Reading a binder interface: a small helical protein on a Curtobacterium cyclase-family target

The surface covered here is mostly the open face of a strand-rich sheet, bordered by loops and a short stretch of helix. It is crowded with arginines and lysines, but it also offers exposed serines, a few acidic residues, and greasy or aromatic patches between the charges. A binder therefore has to answer positive charge and still fit closely against the sheet.

The target is a polyketide cyclase / dehydrase and lipid transport family protein from Curtobacterium, possibly one domain of it. The binder is a helical miniprotein of 85 residues. The structures and binding effects described below are all computed; however plausible, none has been measured.

Target sequence: MVSSVIDVSGWQMKVQWAARQQSADEIADLASQSRDRFVRAFPEFEGAWKVSSEVGSVDYRDSGAPELVRSSVLRVDGEPDPARGVSFLLLSPVVDGTYAAIRVRAGATHQTRRVAPNSVSVDFSSEEFGEPVTQSTSDPSFEAFVDLAKSLQVLWEAEGIKVADRAPED
Starting binder sequence: SEKEKEQIKLAIKDVKLAIEDQIFESEQKVFKKIADKIGEDDSLNLEQKFKKIKKKFRERAGNDPELRAQVRIVAMDIDDVLAAS

This is the structural model for those sequences.
């Protein structure tokens, strides 16, 4: 089978919602489902996903995810502030120099002035800066990316959704 | 004008809140300093400031894959702040 190579550098999505109390167990479950739905849409990224932290990236495992979420509480002046919720970043395996990122920002009960406090976003990046951000797959489409965003909107019960195929920066 | 300067200060404050939400704590001071320095550049209007901020953030992230992902998310938040301005 011959794979298509598609420029995904401009593909961005974000689902977002207003202040909402969400438990670490709920957030962990929804994050794992988000990864699973992403992999169902883009099966080439199946494998060992990582979560980024300041001490380095560690494997993301469903069984340890609630504890990871609890450790991801945002800080104000060095102190955990649960009202700001949690923030963590899931990174896909690298496939042909490309990886996906799923950013989870959830459980914030403090409303920021101009930016929804909670969101899940997805985009693609190259492993090496300046290289093309491409995806090899037998059946890729921007429509599949839009469908994934709608599925994530339902999953997180998000009021807002944005999906874009933006022009390359610079 | 004083009204324009106040609007810019509020927009930069929102950018710094986005930094606090998305960027590793150890990097936040550097990113906030970039935003403040560009925010104080009176030769740039707000749209020009935000374009320059996004460019400098991308340059700061370099080849660090986690920081690059964080910066891309902050860039989306910056676009939202500009649209609300």
């Amino acid at each position: 089978m011959v794979s298509s190579v598609i420029d995904v550098s401009g593909w961005q999505m974000k689902v977002q919602w207003a202040a909402r109390q969400q438990s670490a167990d709920e957030i962990a479950d929804l994050a794992s489902q988000s990864r699973d739905r992403f992999v169902r849409a883009f099966p080439e990224f199946e494998g060992a996903w990582k979560v980024s932290s300041e001490v380095g990236s560690v494997d993301y495992r469903d069984s340890g995810a609630p504890e990871l979420v609890r450790s991801s509480v945002l800080r104000v002046d060095g102190e955990p502030d649960p009202a700001r919720g949690v923030s963590f970043l899931l990174l896909s395996p690298v496939v042909d120099g490309t990886y996906a990122a799923i950013r989870v920002r959830a459980g914030a009960t403090h409303q920021t002035r101009r930016v929804a406090p909670n969101s899940v976003s997805v985009d693609f990046s190259s492993e090496e800066f300046g290289e093309p951000v491409t995806q090899s797959t037998s059946d890729p489409s921007f429509e599949a990316f839009v469908d994934l965003a709608k599925s994530l909107q339902v999953l997180w019960e998000a009021e807002g959704i944005k999906v874009a195929d933006r022009a390359p920066e610079d | 004008s004083e009204k324009e300067k106040e609007q810019i200060k509020l927009a930069i404050k929102d950018v710094k809140l986005a930094i606090e939400d998305q960027i590793f704590e150890s990097e936040q001071k550097v990113f906030k300093k970039i935003a403040d320095k560009i925010g104080e550049d009176d030769s740039l209007n707000l749209e020009q400031k935000f374009k320059k901020i996004k460019k400098k953030f991308r340059e700061r992230a370099g080849n660090d894959p986690e920081l690059r992902a964080q910066v891309r998310i902050v860039a989306m938040d910056i676009d939202d702040v500009l649209a609300a301005s």

In the starting model, binder helix 1 places D14 against target R114, and E20 and D21 against target R84. Binder helix 4 runs along the sheet, with P65 on target Y99, R72 paired with target D123, and D77 and D80 facing target K14. Between helices 1 and 2, binder F24 rests on target S53 and E54. This design is the first baseline.

Assuming the binder acquires F24N, F50L and Q70M together, the complex with the target is predicted to be less stable. In the baseline, F24 covers target S53 and E54 from its loop, Q70 on helix 4 lies against target R103, and F50 on helix 3 has no steady target contact. The model of this variant is too uncertain to read new contacts from, so the cause stays open, as does each change's share. The baseline stands.

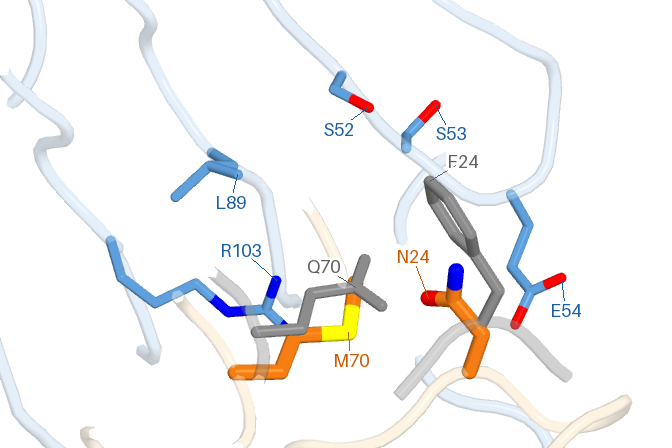
F24N and Q70M in close-up, with the old side chains in gray, the new ones in orange, and target residues S52, S53, E54, L89 and R103 in blue. These views use one predicted model apiece and draw its polar contacts as dashes; a bond that most other predictions lack is treated as absent in the text.

In our computational screen, P65Y is predicted to strengthen binding by a wide margin. Residue 65 sits on helix 4, and both proline and tyrosine rest on target Y99 while the binder backbone hydrogen-bonds to it. Tyrosine probably helps by offering a larger, aromatic surface to another aromatic residue. Elsewhere, binder K51 gains a salt bridge with target D170, and S26 a side-chain hydrogen bond to target E54. This variant becomes the baseline.

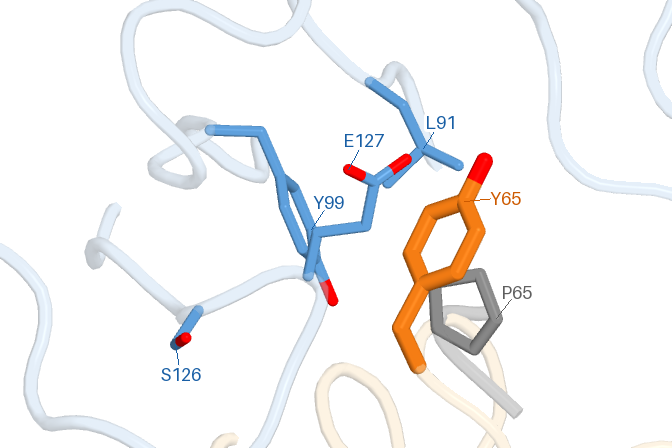
P65Y in close-up, with target residues L91, Y99, S126 and E127.

According to the prediction, Q70M makes the binder much worse at holding the target. On helix 4, Q70 has only light contact with target S52, L89 and R103; M70 keeps the first two and loses R103. Away from the change, the K51 salt bridge with target D170 disappears, while binder Q22 gains a hydrogen bond to target R103. Such small local differences do not explain so large a drop. The baseline is unchanged.

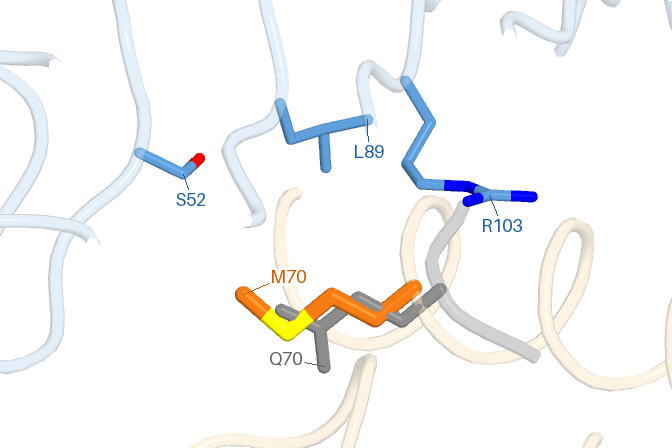
Q70M in close-up, with target residues S52, L89 and R103.

Looking at F24H, the predicted binding verdict is strongly unfavorable. F24, in the loop after helix 1, lies against target S53 and E54, whereas H24 makes only slight contact with E54. Binder S26 also loses its backbone and side-chain hydrogen bonds to E54. The weakened hold on this target loop is a likely contributor. The baseline stays as it was.

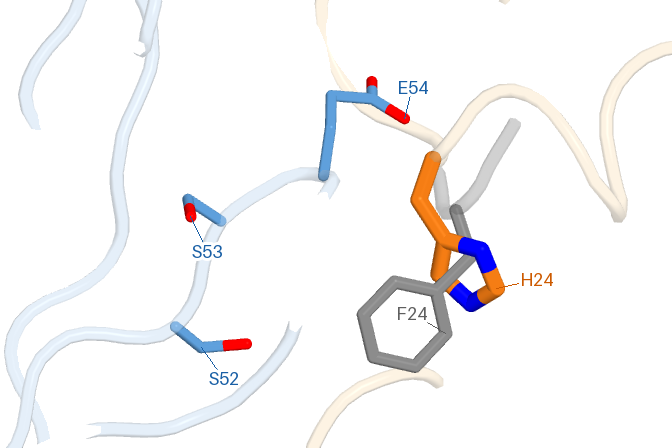
F24H in close-up, with target residues S52, S53 and E54.

The predicted effect of Q22H, F24H and Y65F, made together, is strongly negative. On helix 1, Q22 bonds through its backbone to target R103 and lies against R103 and R105; H22 merely grazes target S87. H24 again has only light contact with the S53 and E54 loop. F65 keeps the backbone hydrogen bond to target Y99 and reaches L91 and V94 as well. The whole binder shifts, so the loss cannot be assigned to one change, although F24H alone was already costly. The baseline remains.

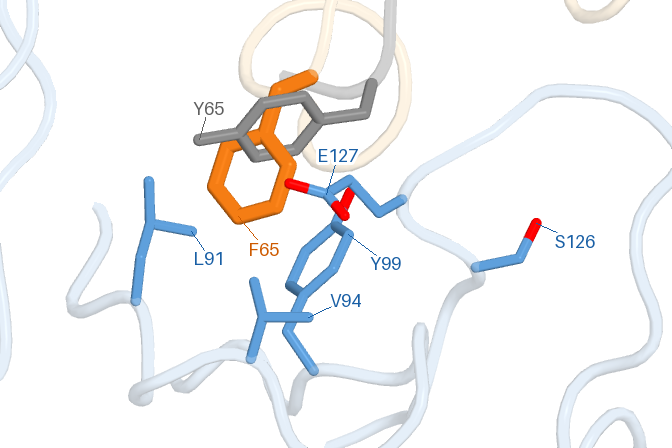
Y65F in close-up, with target residues L91, V94, Y99, S126 and E127.

Put simply, Q7K is predicted to make this binder stick to the target less tightly. Q7, near the start of helix 1, has slight contact with target R114, and K7 has no steady contact at all. Lysine's positive charge is probably unwelcome near an arginine. The K51 salt bridge with target D170 is lost too. The baseline is kept.

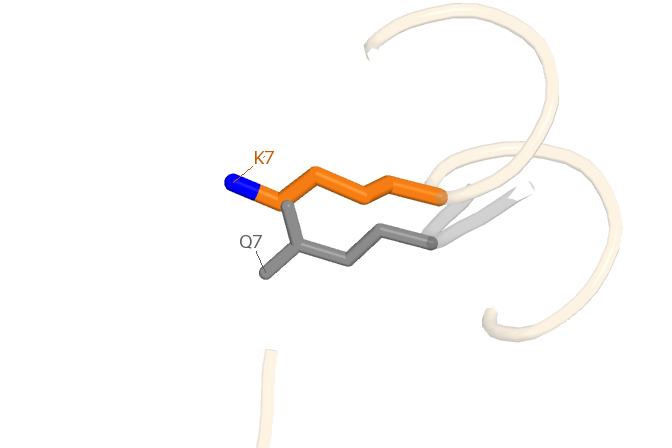
Q7K in close-up, with no target residue near enough to be drawn.

Assuming the binder acquires L10V, the complex with the target is predicted to be far less stable. L10 lies on helix 1, where its backbone hydrogen-bonds to target R114; in the variant that bond is gone and V10 rests against R114 instead. Valine is smaller and may fill the space less well, but the contacts do not account for the size of the loss. The baseline holds.

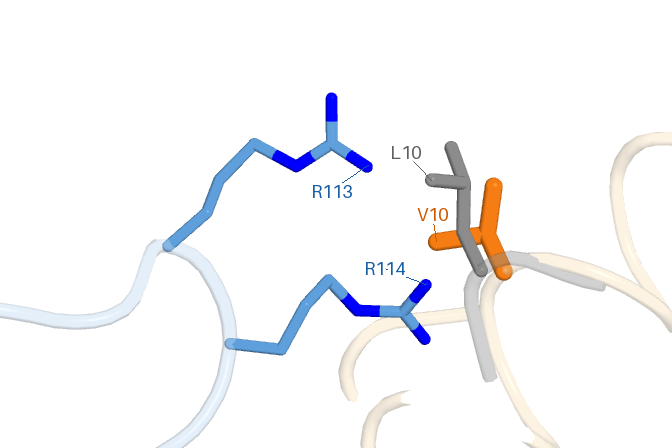
L10V in close-up, with target residues R113 and R114.

In our computational screen, E66Y is predicted to weaken binding severely. On helix 4, E66 hydrogen-bonds to target S52 and S57 and lies against S52 and L91. Y66 still touches S52, S57 and L91 but bonds only to S57. A bulky ring may be harder to fit where a slimmer acidic side chain served both serines. The baseline does not move.

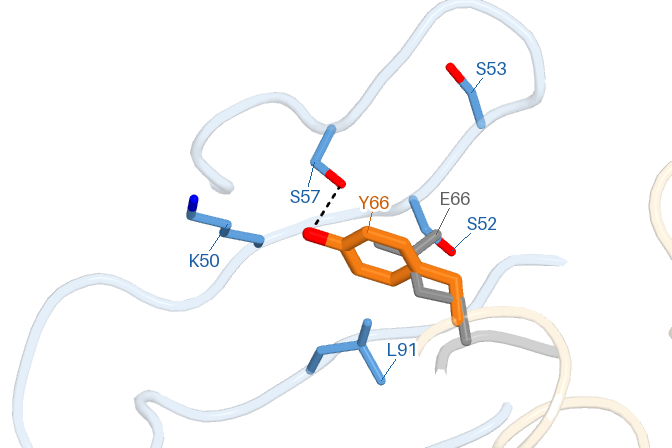
E66Y in close-up, with target residues K50, S52, S53, S57 and L91.

According to the prediction, S26N, R68Q and D79S together make the binder much worse at holding the target. S26, on helix 2, bonds to target E54 through backbone and side chain; N26 has no steady contact. On helix 4, R68's side chain bonds to the backbone of target S126, while Q68 bonds to Y99 instead. D79 pairs with target R166, and uncharged serine cannot replace that salt bridge, which is one plausible cost. The three shares cannot be separated, and the baseline stays.

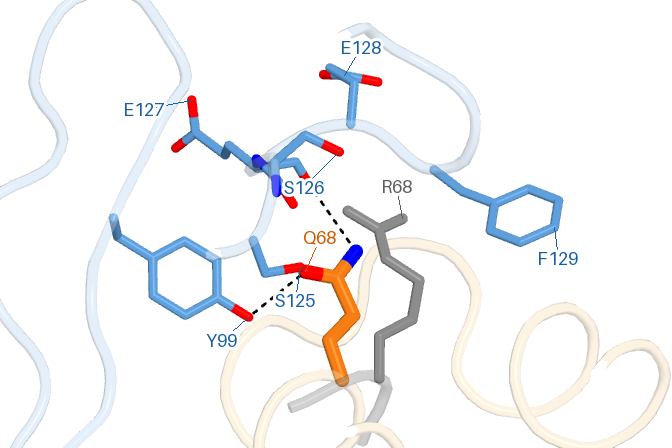
R68Q in close-up, with target residues Y99, S125, S126, E127, E128 and F129.

Looking at F24H, Q70M and V74L together, the predicted binding verdict is favorable. H24 now rests on target S53 and E54, as F24 did, and M70 on helix 4 lies against target L89, a match of nonpolar surfaces that may help. Residue 74 has no steady target contact before or after. Yet F24H and Q70M each fared far worse alone on this same baseline, so the gain belongs to the combination, and V74L was not tried by itself. The K51 salt bridge with D170 is lost here too, so that loss need not be harmful. This variant becomes the baseline.

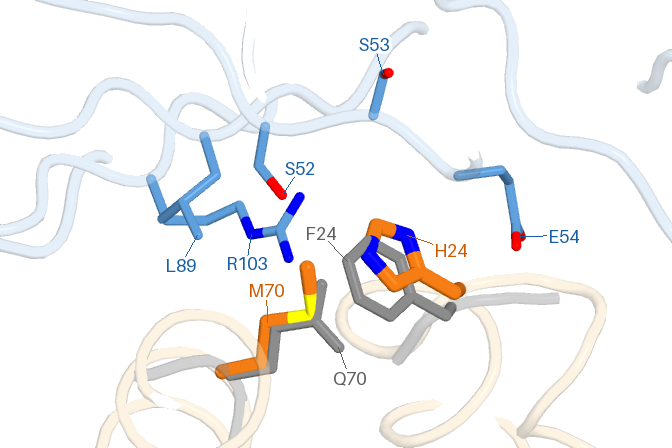
F24H and Q70M in close-up, with target residues S52, S53, E54, L89 and R103.

The predicted effect of K54N, R58V and E66T together is close to neutral. On helix 3, N54 removes a lysine that sat near target R166, while V58 gives up R58's hydrogen bonds to the backbone of target E169 and D170. On helix 4, T66 loses the bonds to target S52 and S57 but still covers L91. Relief of the like charges near R166 may offset some of these losses. The baseline stands.

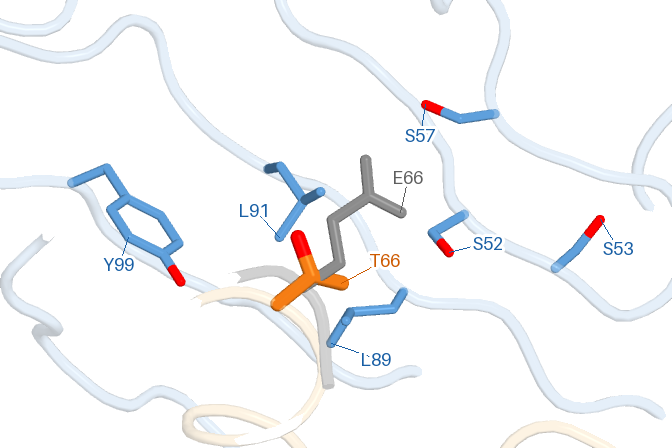
E66T in close-up, with target residues S52, S53, S57, L89, L91 and Y99.

Put simply, L17D, E25F and D80K together are predicted to make this binder stick to the target far less tightly. In the baseline, L17 lies against target R113 and its backbone bonds to R84, E25's backbone bonds to target E54, and D80 pairs with target K14 and K162. No trustworthy model of the variant's contacts emerges. Reversing the charge at 80 would be expected to set lysine against lysines, though the individual effects are unresolved. The baseline is retained.

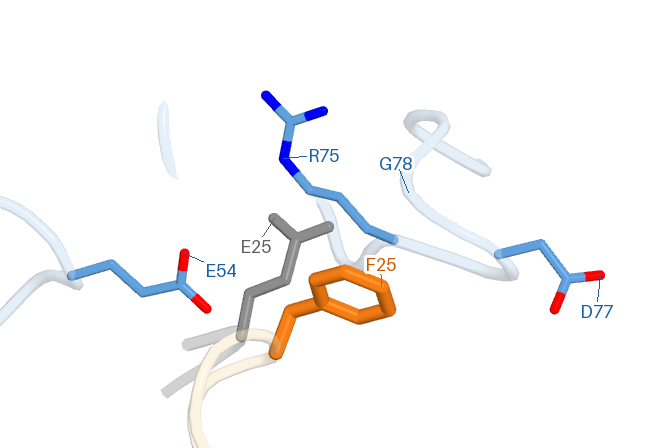
E25F in close-up, with target residues E54, R75, D77 and G78.

Assuming the binder acquires R58K, the complex with the target is predicted to be about as stable as before. R58 on helix 3 bonds to the backbone of target E169 and D170, while K58 only brushes E169. Meanwhile binder H24 gains a hydrogen bond to target S52. The contacts at 58 may simply contribute little. The baseline is unchanged.

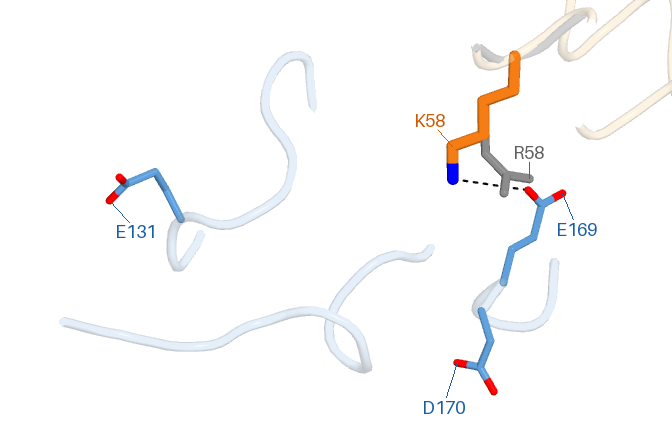
R58K in close-up, with target residues E131, E169 and D170.

In our computational screen, Q22T is predicted to leave binding about the same. On helix 1, Q22 bonds to target R103 through backbone and side chain and lies against it; T22 keeps a side-chain hydrogen bond. Retaining a polar, uncharged group probably softens the change, and binder D77 gains a salt bridge with R103. The baseline remains.

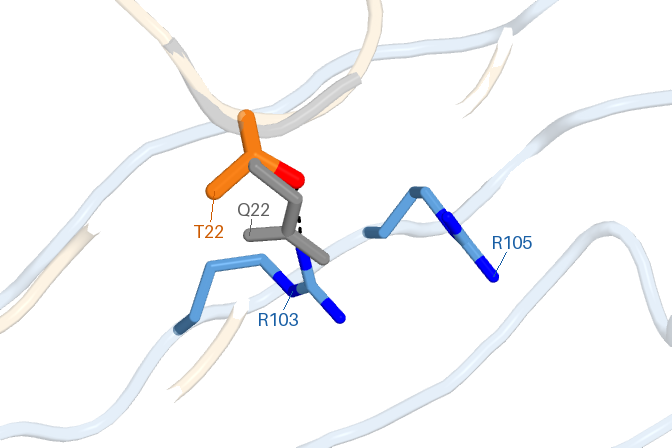
Q22T in close-up, with target residues R103 and R105.

According to the prediction, D14E, I23V and V81L together make the binder little better or worse at holding the target. On helix 1, E14 keeps the salt bridge with target R114, presumably because the acidic charge is preserved. V23, in the loop, touches target R103 as lightly as I23 did, and L81 on helix 4 gains contact with target V115. The baseline stays.

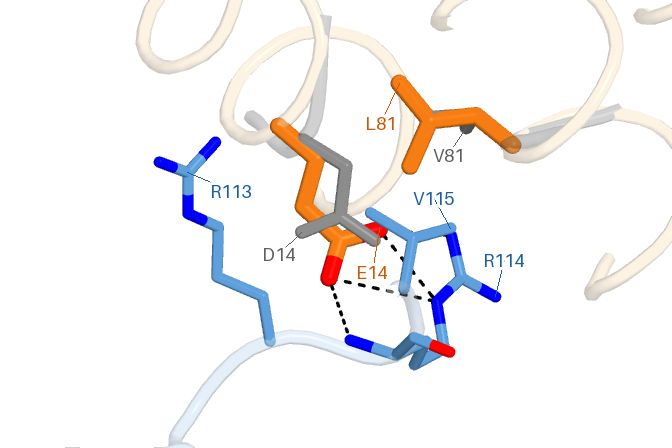
D14E and V81L in close-up, with target residues R113, R114 and V115.

Looking at Q22R, I23P and R58M together, the predicted binding verdict is unfavorable. R22 gives up Q22's bonds to target R103 and barely meets L74; P23 has slight contact with target E54, and M58 with D7. Binder D21 also loses its salt bridge with target R84. A positive side chain at 22 is probably a poor match for target R103 and R105, but the three changes cannot be untangled. The baseline is kept.

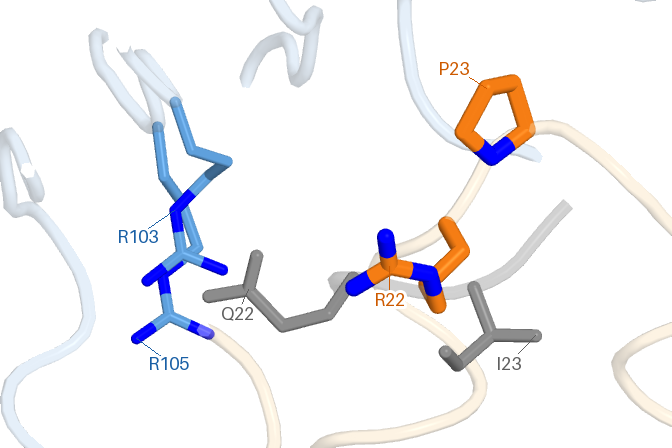
Q22R and I23P in close-up, with target residues R103 and R105.

The predicted effect of I73M on binding is negative. On helix 4, I73 lies against target R103, S121 and D123; M73 touches these and also L89, A101, I102 and V122. More contact does not bring a better prediction here, and the contacts do not say why. The baseline stands.

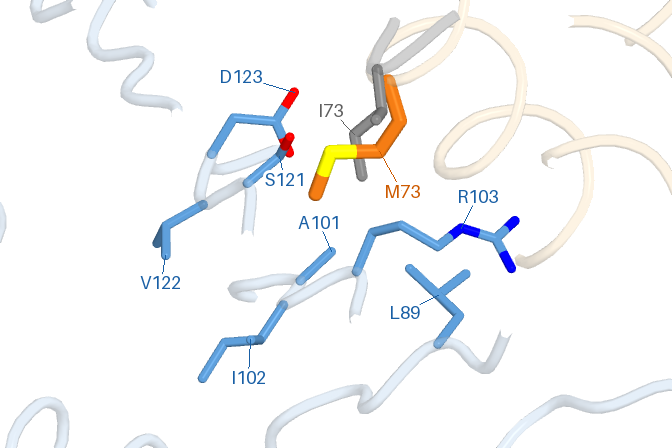
I73M in close-up, with target residues L89, A101, I102, R103, S121, V122 and D123.

The overall best design is therefore the starting binder with P65Y, F24H, Q70M and V74L, predicted to bind far better than the start.

Final binder sequence: SEKEKEQIKLAIKDVKLAIEDQIHESEQKVFKKIADKIGEDDSLNLEQKFKKIKKKFRERAGNDYELRAMVRILAMDIDDVLAAS

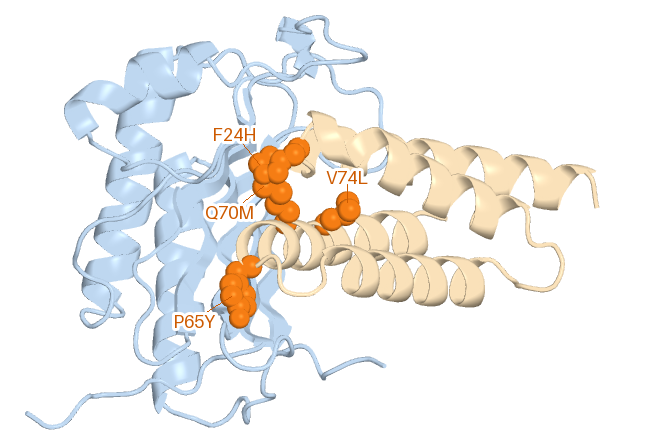
The whole final complex, with the target in pale blue, the binder in pale orange, and the side chains that differ from the start as orange spheres.

What does this target want from a binder? The predictions favor acidic side chains facing its basic patches: D14 toward target R114, E20 and D21 toward R84, and D77 and D80 toward K14. Glutamate also seems acceptable at 14, though it was tried only alongside other changes. E20, D21 and D77 were never varied, so their importance is inferred from contacts alone.

On helix 4, the clearest single lesson is tyrosine at 65, against target Y99. Position 66 favors a compact side chain that can reach target S52 and S57; tyrosine is costly there, while threonine was tolerated in a combination. Isoleucine is preferred to methionine at 73, and leucine to valine at 10 on helix 1. Position 22 suits a polar, uncharged side chain near target R103, either glutamine or threonine. Position 58 looks forgiving, since lysine changed little.

Histidine at 24 and methionine at 70 are favored only in the combination that includes leucine at 74; without it, each was harmful. What to avoid is added positive charge near the target's arginines and lysines. Q7K supports this directly, while Q22R and D80K do so only within combinations. Finally, contacts should not simply be counted: I73M touched more of the target and was still predicted to bind less well.